# Side-chain replacements in a minibinder against an Aliidiomarina protein

The target is an Aliidiomarina protein annotated as an sn-glycerol-3-phosphate transporter, or possibly one domain of it. Its site is a largely hydrophobic surface of strands, bordered by loops and a helical region.

Target sequence: MWNELLKSKLRFFSNDSAFGQRSALVATCLFASSAAVAAEPRQTIDINGEAVKYNLSTSLWTTHFNPRPEHNNTQRFLGIERYGDNFVTRPLQQRFERLAEADPMLGIAHFRNSFDQSTIFAYAGFTQAIWQRESWQARVKVGAGFIHGYRNEFQDKIPFNSFGTAPAAIPSLTLHYQRFNGEMILFGTSGVMLNVGYSF

Starting binder, 79 residues: MSAADRALLAFLRSQIPDYREMIEDLERALDDAGDDEDGRPYRLLLRIALGVMMYFTSLFAELADDIEDDDDDDDDDDG

Computed backbone of the complex, before any changes:
Amino acid sequence: MWNELLKSKLRFFSNDSAFGQRSALVATCLFASSAAVAAEPRQTIDINGEAVKYNLSTSLWTTHFNPRPEHNNTQRFLGIERYGDNFVTRPLQQRFERLAEADPMLGIAHFRNSFDQSTIFAYAGFTQAIWQRESWQARVKVGAGFIHGYRNEFQDKIPFNSFGTAPAAIPSLTLHYQRFNGEMILFGTSGVMLNVGYSF
Amino acid sequence: MSAADRALLAFLRSQIPDYREMIEDLERALDDAGDDEDGRPYRLLLRIALGVMMYFTSLFAELADDIEDDDDDDDDDDG
């Protein structure tokens, strides 16, 4: 009865037995991971069985998709994030069901922007696992807050930048191996920065 | 609509066009990148970046739509 229905669905999704089996297994693991994240977060998040509270990160490499002579590719990024419930993100998670299962964080970073100006980004945000296998986990992340440091002749490059301070949302993807991670940050108009980090 | 909702909607509306422009730039960069072996890591990076931007653009649009749906005036006209 139920076995015949299950066999029918498995055959339908399996066009090539080896490829179909791996694809179904990955999808099952992703859905199971999402369901298992229903526990109420407190002060830490779980990354591959490690309870972590902070992440410290620095830049390795930066490029721009539409490069110009004034673009700075040496960001000298230094950032710290704190995971866990916080006063800024709690109302957002209560208001939006889409954010309710995401892992909240606060962060602050210093870097040299695309125009080689000293820049600080203070943010609150969310991260969420999208893939996990053994000691590896991939997560999407977005930090939203205020960027300060775009000044003088570059001040009009960012909307709402009246005093060199502007609101921004900075998206990224992280790939974690145990307590280490790599991060791809998408910033500005067409910039990509690769960071390495350590969570603890 | 509350002042907080108005500010959040304005923020989302300010970010979504920039994200869409970056999507277009990434699509153009992929079209221009060719298909040689030396460029494979760069093309993979661009494809991953494109996926991330599409994900967050869709998320922001959904949040903006949620705010506008909550501000639907079918029950309470503000006059």

All structures and outcomes here are computed, with each effect resting on a model's assessment of the interface and none on measurement.

## Q to T at position 15, L to V at position 46, V to W at position 52

Q: Binder Q15 touches target A168 and hydrogen-bonds to the A169 backbone, L46 meets target F65, and V52 meets target L173 and L186. Is this candidate predicted to bind more strongly than the starting design?

A: No, far more weakly. The model cannot place it reliably. Tryptophan may crowd the strands, or the shorter side chains may lose their partners, but these effects cannot be separated.

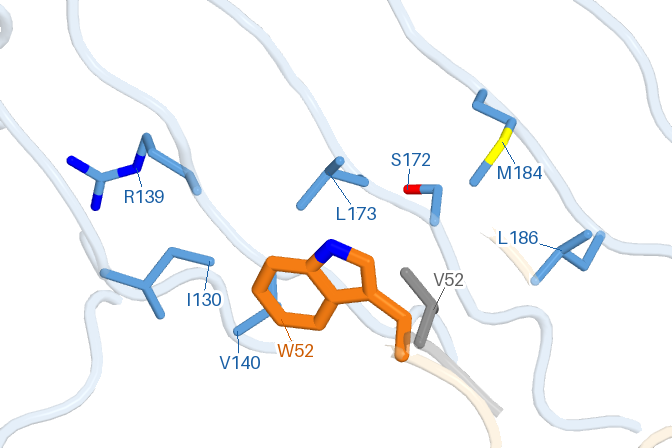
V to W at position 52, overlaid on the earlier pose, with the old side chain gray, the new one orange, and target residues including L173 and L186 blue. Each close-up shows one of several predicted models, with close polar atoms joined by dashes; some don't hold up in repeat predictions, and the text doesn't count them.

## F to S at position 11, E to V at position 62, D to Q at position 66

Q: Binder F11 lies against target A144 and P167 through A169, E62 forms a salt bridge with target R98, and D66 touches target F96. Would this candidate be stronger or weaker?

A: Much weaker, the prediction suggests, with no dependable binding arrangement. Losing the ring or the charge pair could each contribute.

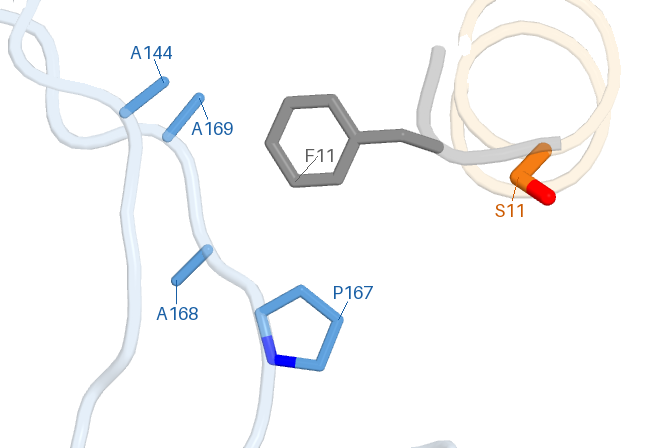
F to S at position 11, overlaid on the earlier pose near target A144, P167, A168 and A169.

## L to F at position 45

Q: Binder L45 rests on target M184 and V192. What verdict describes the predicted consequence of phenylalanine here?

A: Decline. F45 keeps both partners, but binder I48 loses target M184, perhaps because the ring disturbs the neighboring packing in this design.

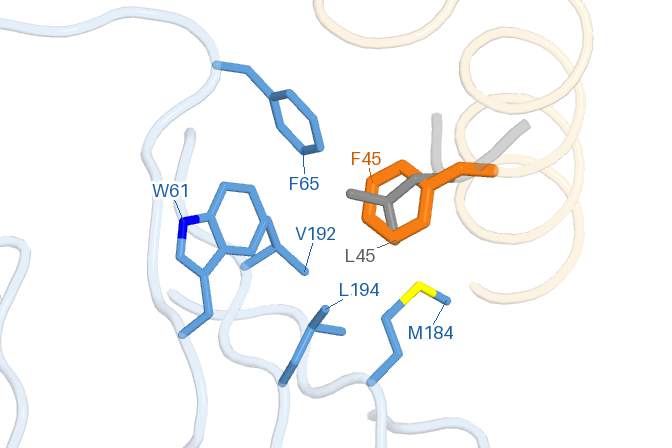
L to F at position 45, with target F65, M184 and V192.

## F to V at position 60

Q: Binder F60 touches target A169. What outcome would you anticipate from valine?

A: A large predicted decline, leaving the binder's placement uncertain. Valine is hydrophobic too, but probably too short to reach the small alanine.

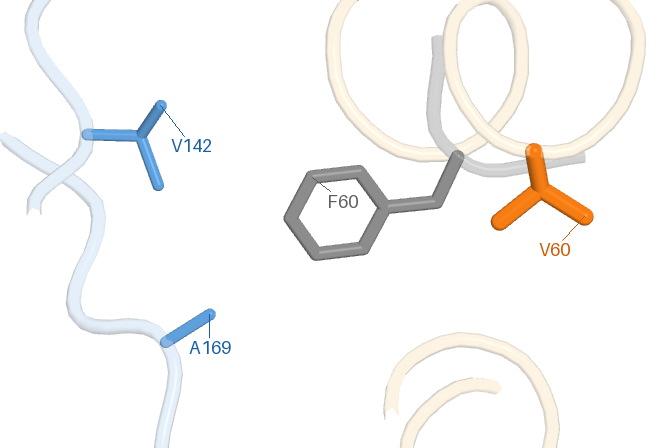
F to V at position 60, overlaid on the earlier pose near target V142 and A169.

## Y to H at position 55

Q: Binder Y55 leans on target V140. Does the histidine candidate outperform the best design so far?

A: No, it is predicted to underperform badly, and no convincing complex emerges. The smaller, more polar ring likely covers the valine poorly.

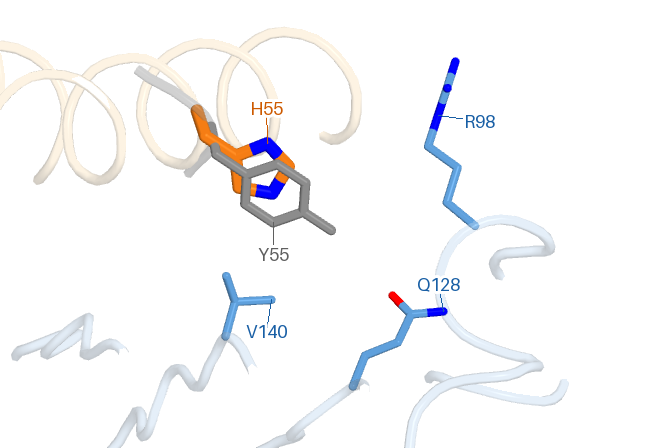
Y to H at position 55, with target R98, Q128 and V140.

## F to Y at position 56

Q: Binder F56 sits among target V140, K141, V142 and P171. Is the tyrosine candidate a stronger binder?

A: No, it is predicted to be far weaker and has no reliable placement. Tyrosine adds only a hydroxyl, which suggests that this spot lacks the room or the hydrogen-bond partner that the group needs.

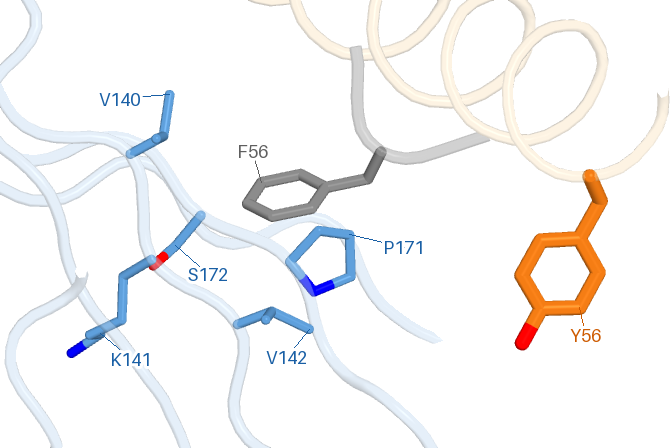
F to Y at position 56, overlaid on the earlier pose near target V140, V142 and P171.

## Y to A at position 42

Q: Binder Y42 only grazes target F65. Would alanine make a stronger or a weaker candidate?

A: Weaker, it seems from the model. A42 has no consistent target contact, although binder E62 gains packing against target R98. The contacts do little to explain the decline.

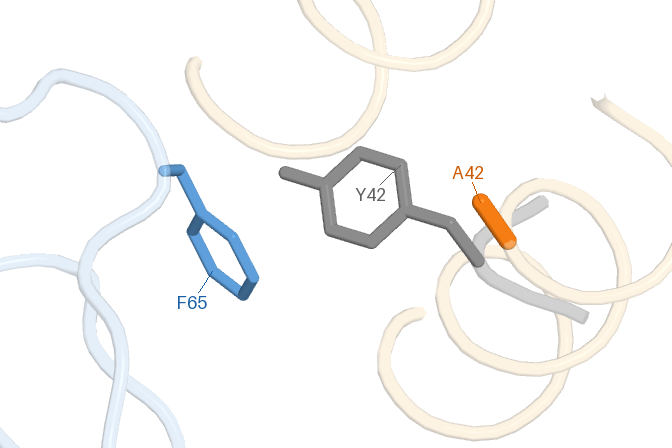
Y to A at position 42, with target F65.

## L to M at position 26, L to Q at position 59, D to E at position 70

Q: Binder L26 meets target F65, L59 lies along target R98, and D70 pairs with target R95. What is the expected effect on binding?

A: Decline, and a large one. The binder shifts, M26 loses steady contact, and Q59 only brushes R98, while E70 keeps the salt bridge. Lost leucine packing is a plausible cause, though no replacement is tested alone.

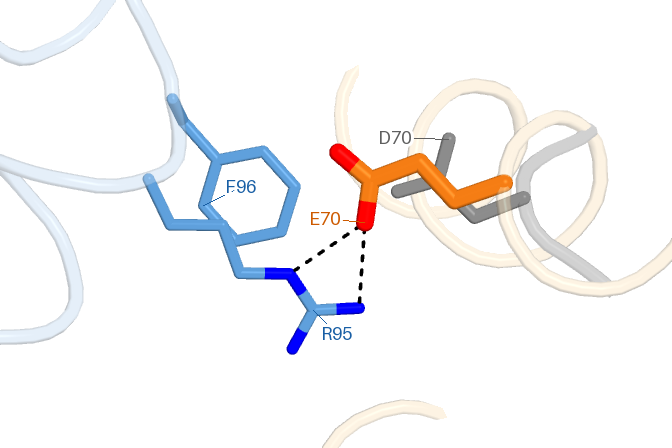
D to E at position 70 near target R95 and F96, with the old binder overlaid on the new pose.

## L to A at position 45, F to Y at position 56, F to Y at position 60

Q: Binder L45 contacts target M184 and V192, F56 target V140 through V142 and P171, and F60 target A169. What would you anticipate from replacing all three?

A: A steep predicted decline, with no trustworthy arrangement. Tyrosine at 56 does this by itself, so the other replacements cannot be judged.

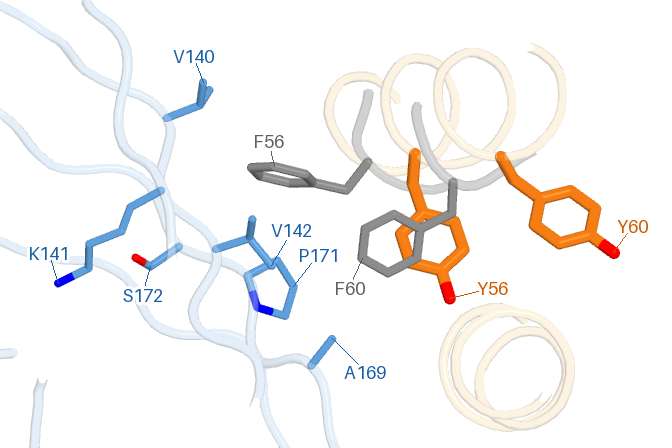
F to Y at positions 56 and 60, overlaid on the earlier pose near target V142, A169 and P171.

## F to L at position 11

Q: Binder F11 spans target A144, P167, A168 and A169. Does leucine outperform it?

A: No, it underperforms in the prediction. L11 retains only P167, suggesting that this patch of small residues needs a broad ring to cover it.

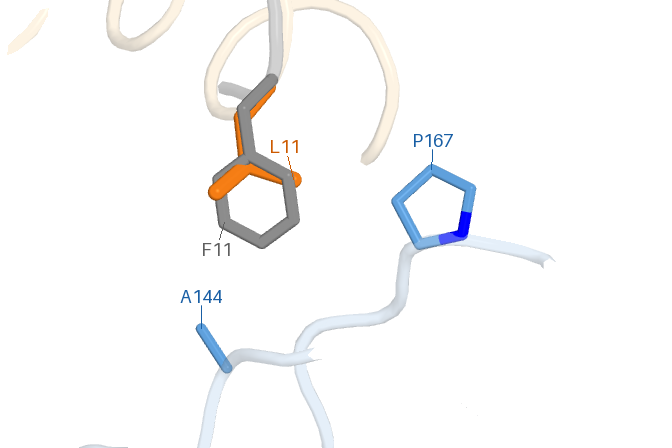
F to L at position 11 near target A144 and P167, with the old binder overlaid on the new pose.

## L to V at position 45

Q: Binder L45 reaches target M184 and V192. Is the valine candidate stronger than the best design so far?

A: No, its computed binding is weaker. V45 loses V192 and scarcely meets M184, probably because it is too short.

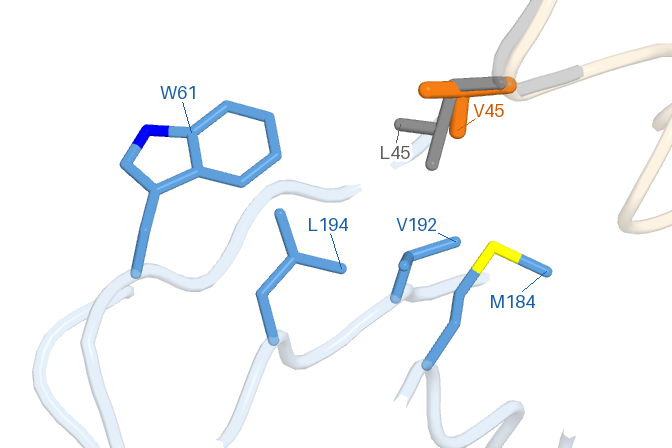
L to V at position 45, with target M184, V192 and L194.

## A to F at position 49

Q: Binder A49 nestles against target M184 and L186. Would phenylalanine make a stronger or a weaker candidate?

A: Much weaker, according to the model. F49 adds contacts with target F65 and V192, but the binder shifts and its I48 leaves M184. The ring seems to act as a wedge between closely fitted surfaces.

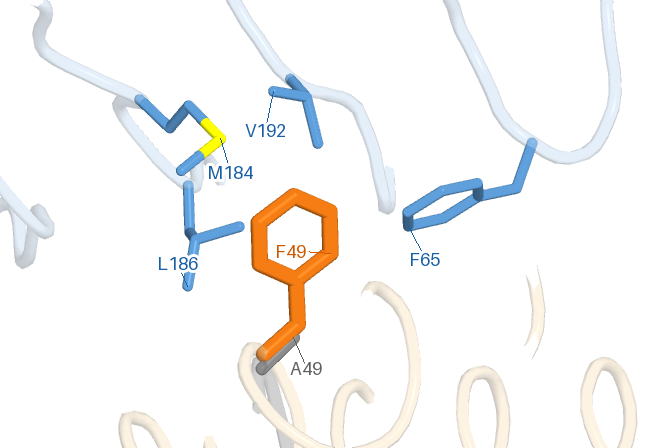
A to F at position 49 near target F65, M184, L186 and V192, with the old binder overlaid on the new pose.

## A to I at position 49

Q: Binder A49 meets target M184 and L186 with a methyl side chain. Which word describes the predicted effect of isoleucine?

A: Decline. I49 adds target F65 and binder L59 gains target L99, but binder M22 loses target L186 and I48 loses target M184. Extra bulk again appears to disturb nearby packing.

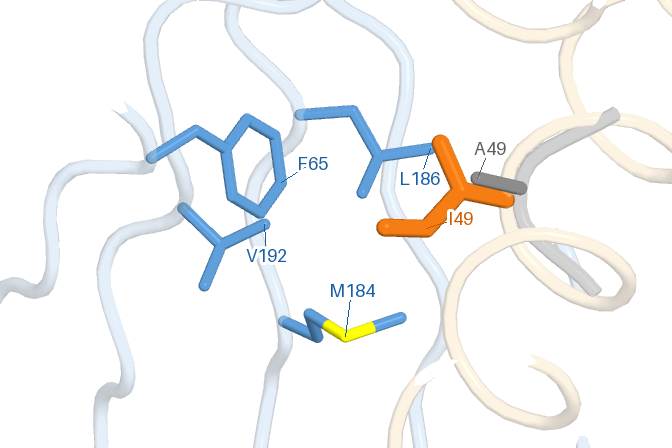
A to I at position 49 near target F65, M184 and L186, with the old binder overlaid on the new pose.

## D to I at position 66

Q: Binder D66 lies against target F96. What would you anticipate from isoleucine?

A: An improvement in predicted binding, so I66 is carried forward in the best design so far. It touches the same F96, and a nonpolar side chain likely suits that ring better than a carboxylate, which is costly to shield from water.

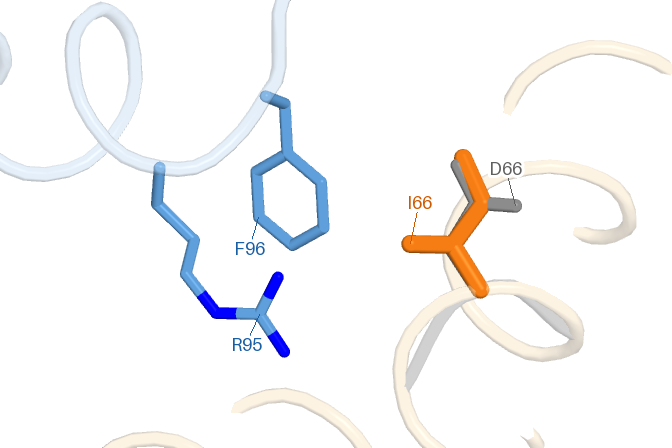
D to I at position 66 near target R95 and F96, with the old binder overlaid on the new pose.

## D to F at position 18, L to Y at position 46, F to Y at position 56

Q: Binder D18 has no regular target partner, L46 touches target F65, and F56 meets target V140 through V142 and P171. Does this candidate outperform the I66 design?

A: No, it is predicted to fall far short, and its position on the target is unresolved. Tyrosine at 56 could suffice to explain this, leaving the other effects unknown.

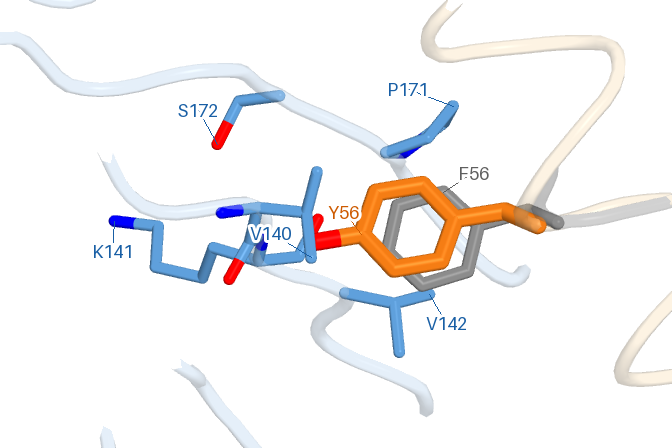
F to Y at position 56, overlaid on the earlier pose near target V140, V142 and P171.

## D to N at position 25, E to R at position 27, L to F at position 45

Q: In the I66 design, binder D25 touches target F65 and hydrogen-bonds to S190, E27 has no steady partner, and L45 meets target M184, V192 and L194. Is this candidate a stronger binder?

A: Yes, it is predicted to be stronger, and all three replacements are kept. N25 hydrogen-bonds to the target T189 backbone, R27 makes no consistent contact, and F45 meets target F65, M184 and V192. Binder M22 gains target S190, while I48 loses target M184.

F45 alone is unfavorable in the starting design, so either its effect depends on context or its companions outweigh it. No single replacement can take the credit.

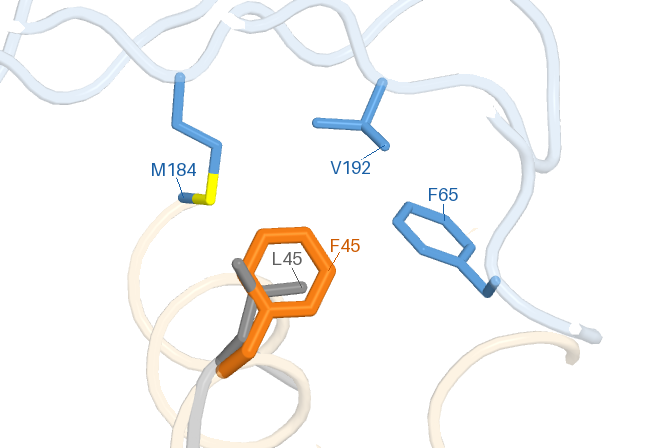
L to F at position 45 near target F65, M184 and V192, with the old binder overlaid on the new pose.

## A to V at position 49

Q: Binder A49 still faces target M184 and L186. Would valine strengthen or weaken the best design so far?

A: Weaken it, the model suggests. V49 keeps the same partners, so contacts alone do not explain this, but crowding would fit all three larger residues tried here.

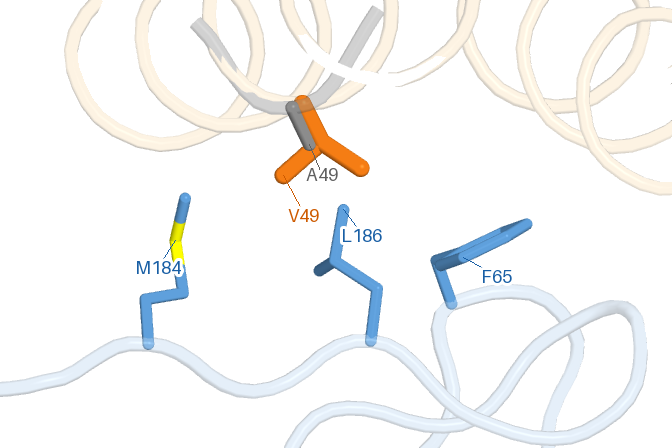
A to V at position 49, with target F65, M184 and L186.

## The resulting design and what the target wants

The best design overall carries D to N at position 25, E to R at position 27, L to F at position 45 and D to I at position 66. It is predicted to bind far better than the start, with a confidently modelled interface.

Final sequence: MSAADRALLAFLRSQIPDYREMIENLRRALDDAGDDEDGRPYRLFLRIALGVMMYFTSLFAELADIIEDDDDDDDDDDG

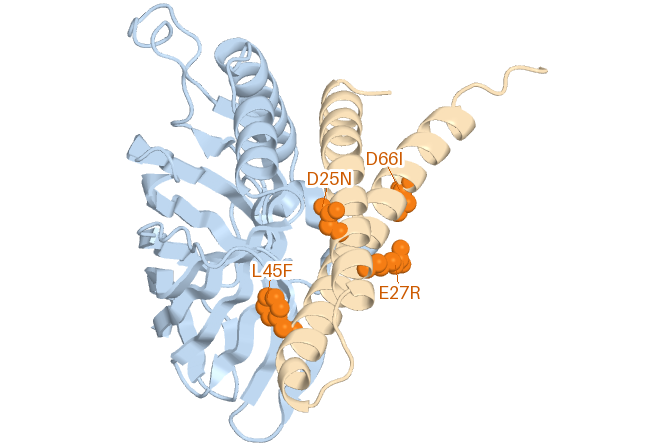
The final complex, with the target pale blue, the binder pale orange and the replaced side chains as orange spheres.

The predictions favor two helices presenting a closely fitted hydrophobic face. Binder F11, Y55, F56 and F60 supply broad aromatic rings over the target's strands, position 49 does best as a small alanine against target M184 and L186, and position 66 prefers isoleucine to aspartate beside target F96. Binder position 45 needs hydrophobic reach, with phenylalanine favored so far only alongside N25, R27 and I66. Binder Y42 is worth keeping despite its light contact.

Around this face, the model has binder Q15 and Y19 hydrogen-bonding to the target A169 backbone, N25 to the target T189 backbone, and Y55 to target R98 and Q128. Binder D5 and D70 pair with target R95, and E62 with target R98, though none of these polar links is tested in isolation. The predictions argue against adding a hydroxyl at binder position 56, enlarging 49, or shrinking 11, 42, 45, 55 or 60.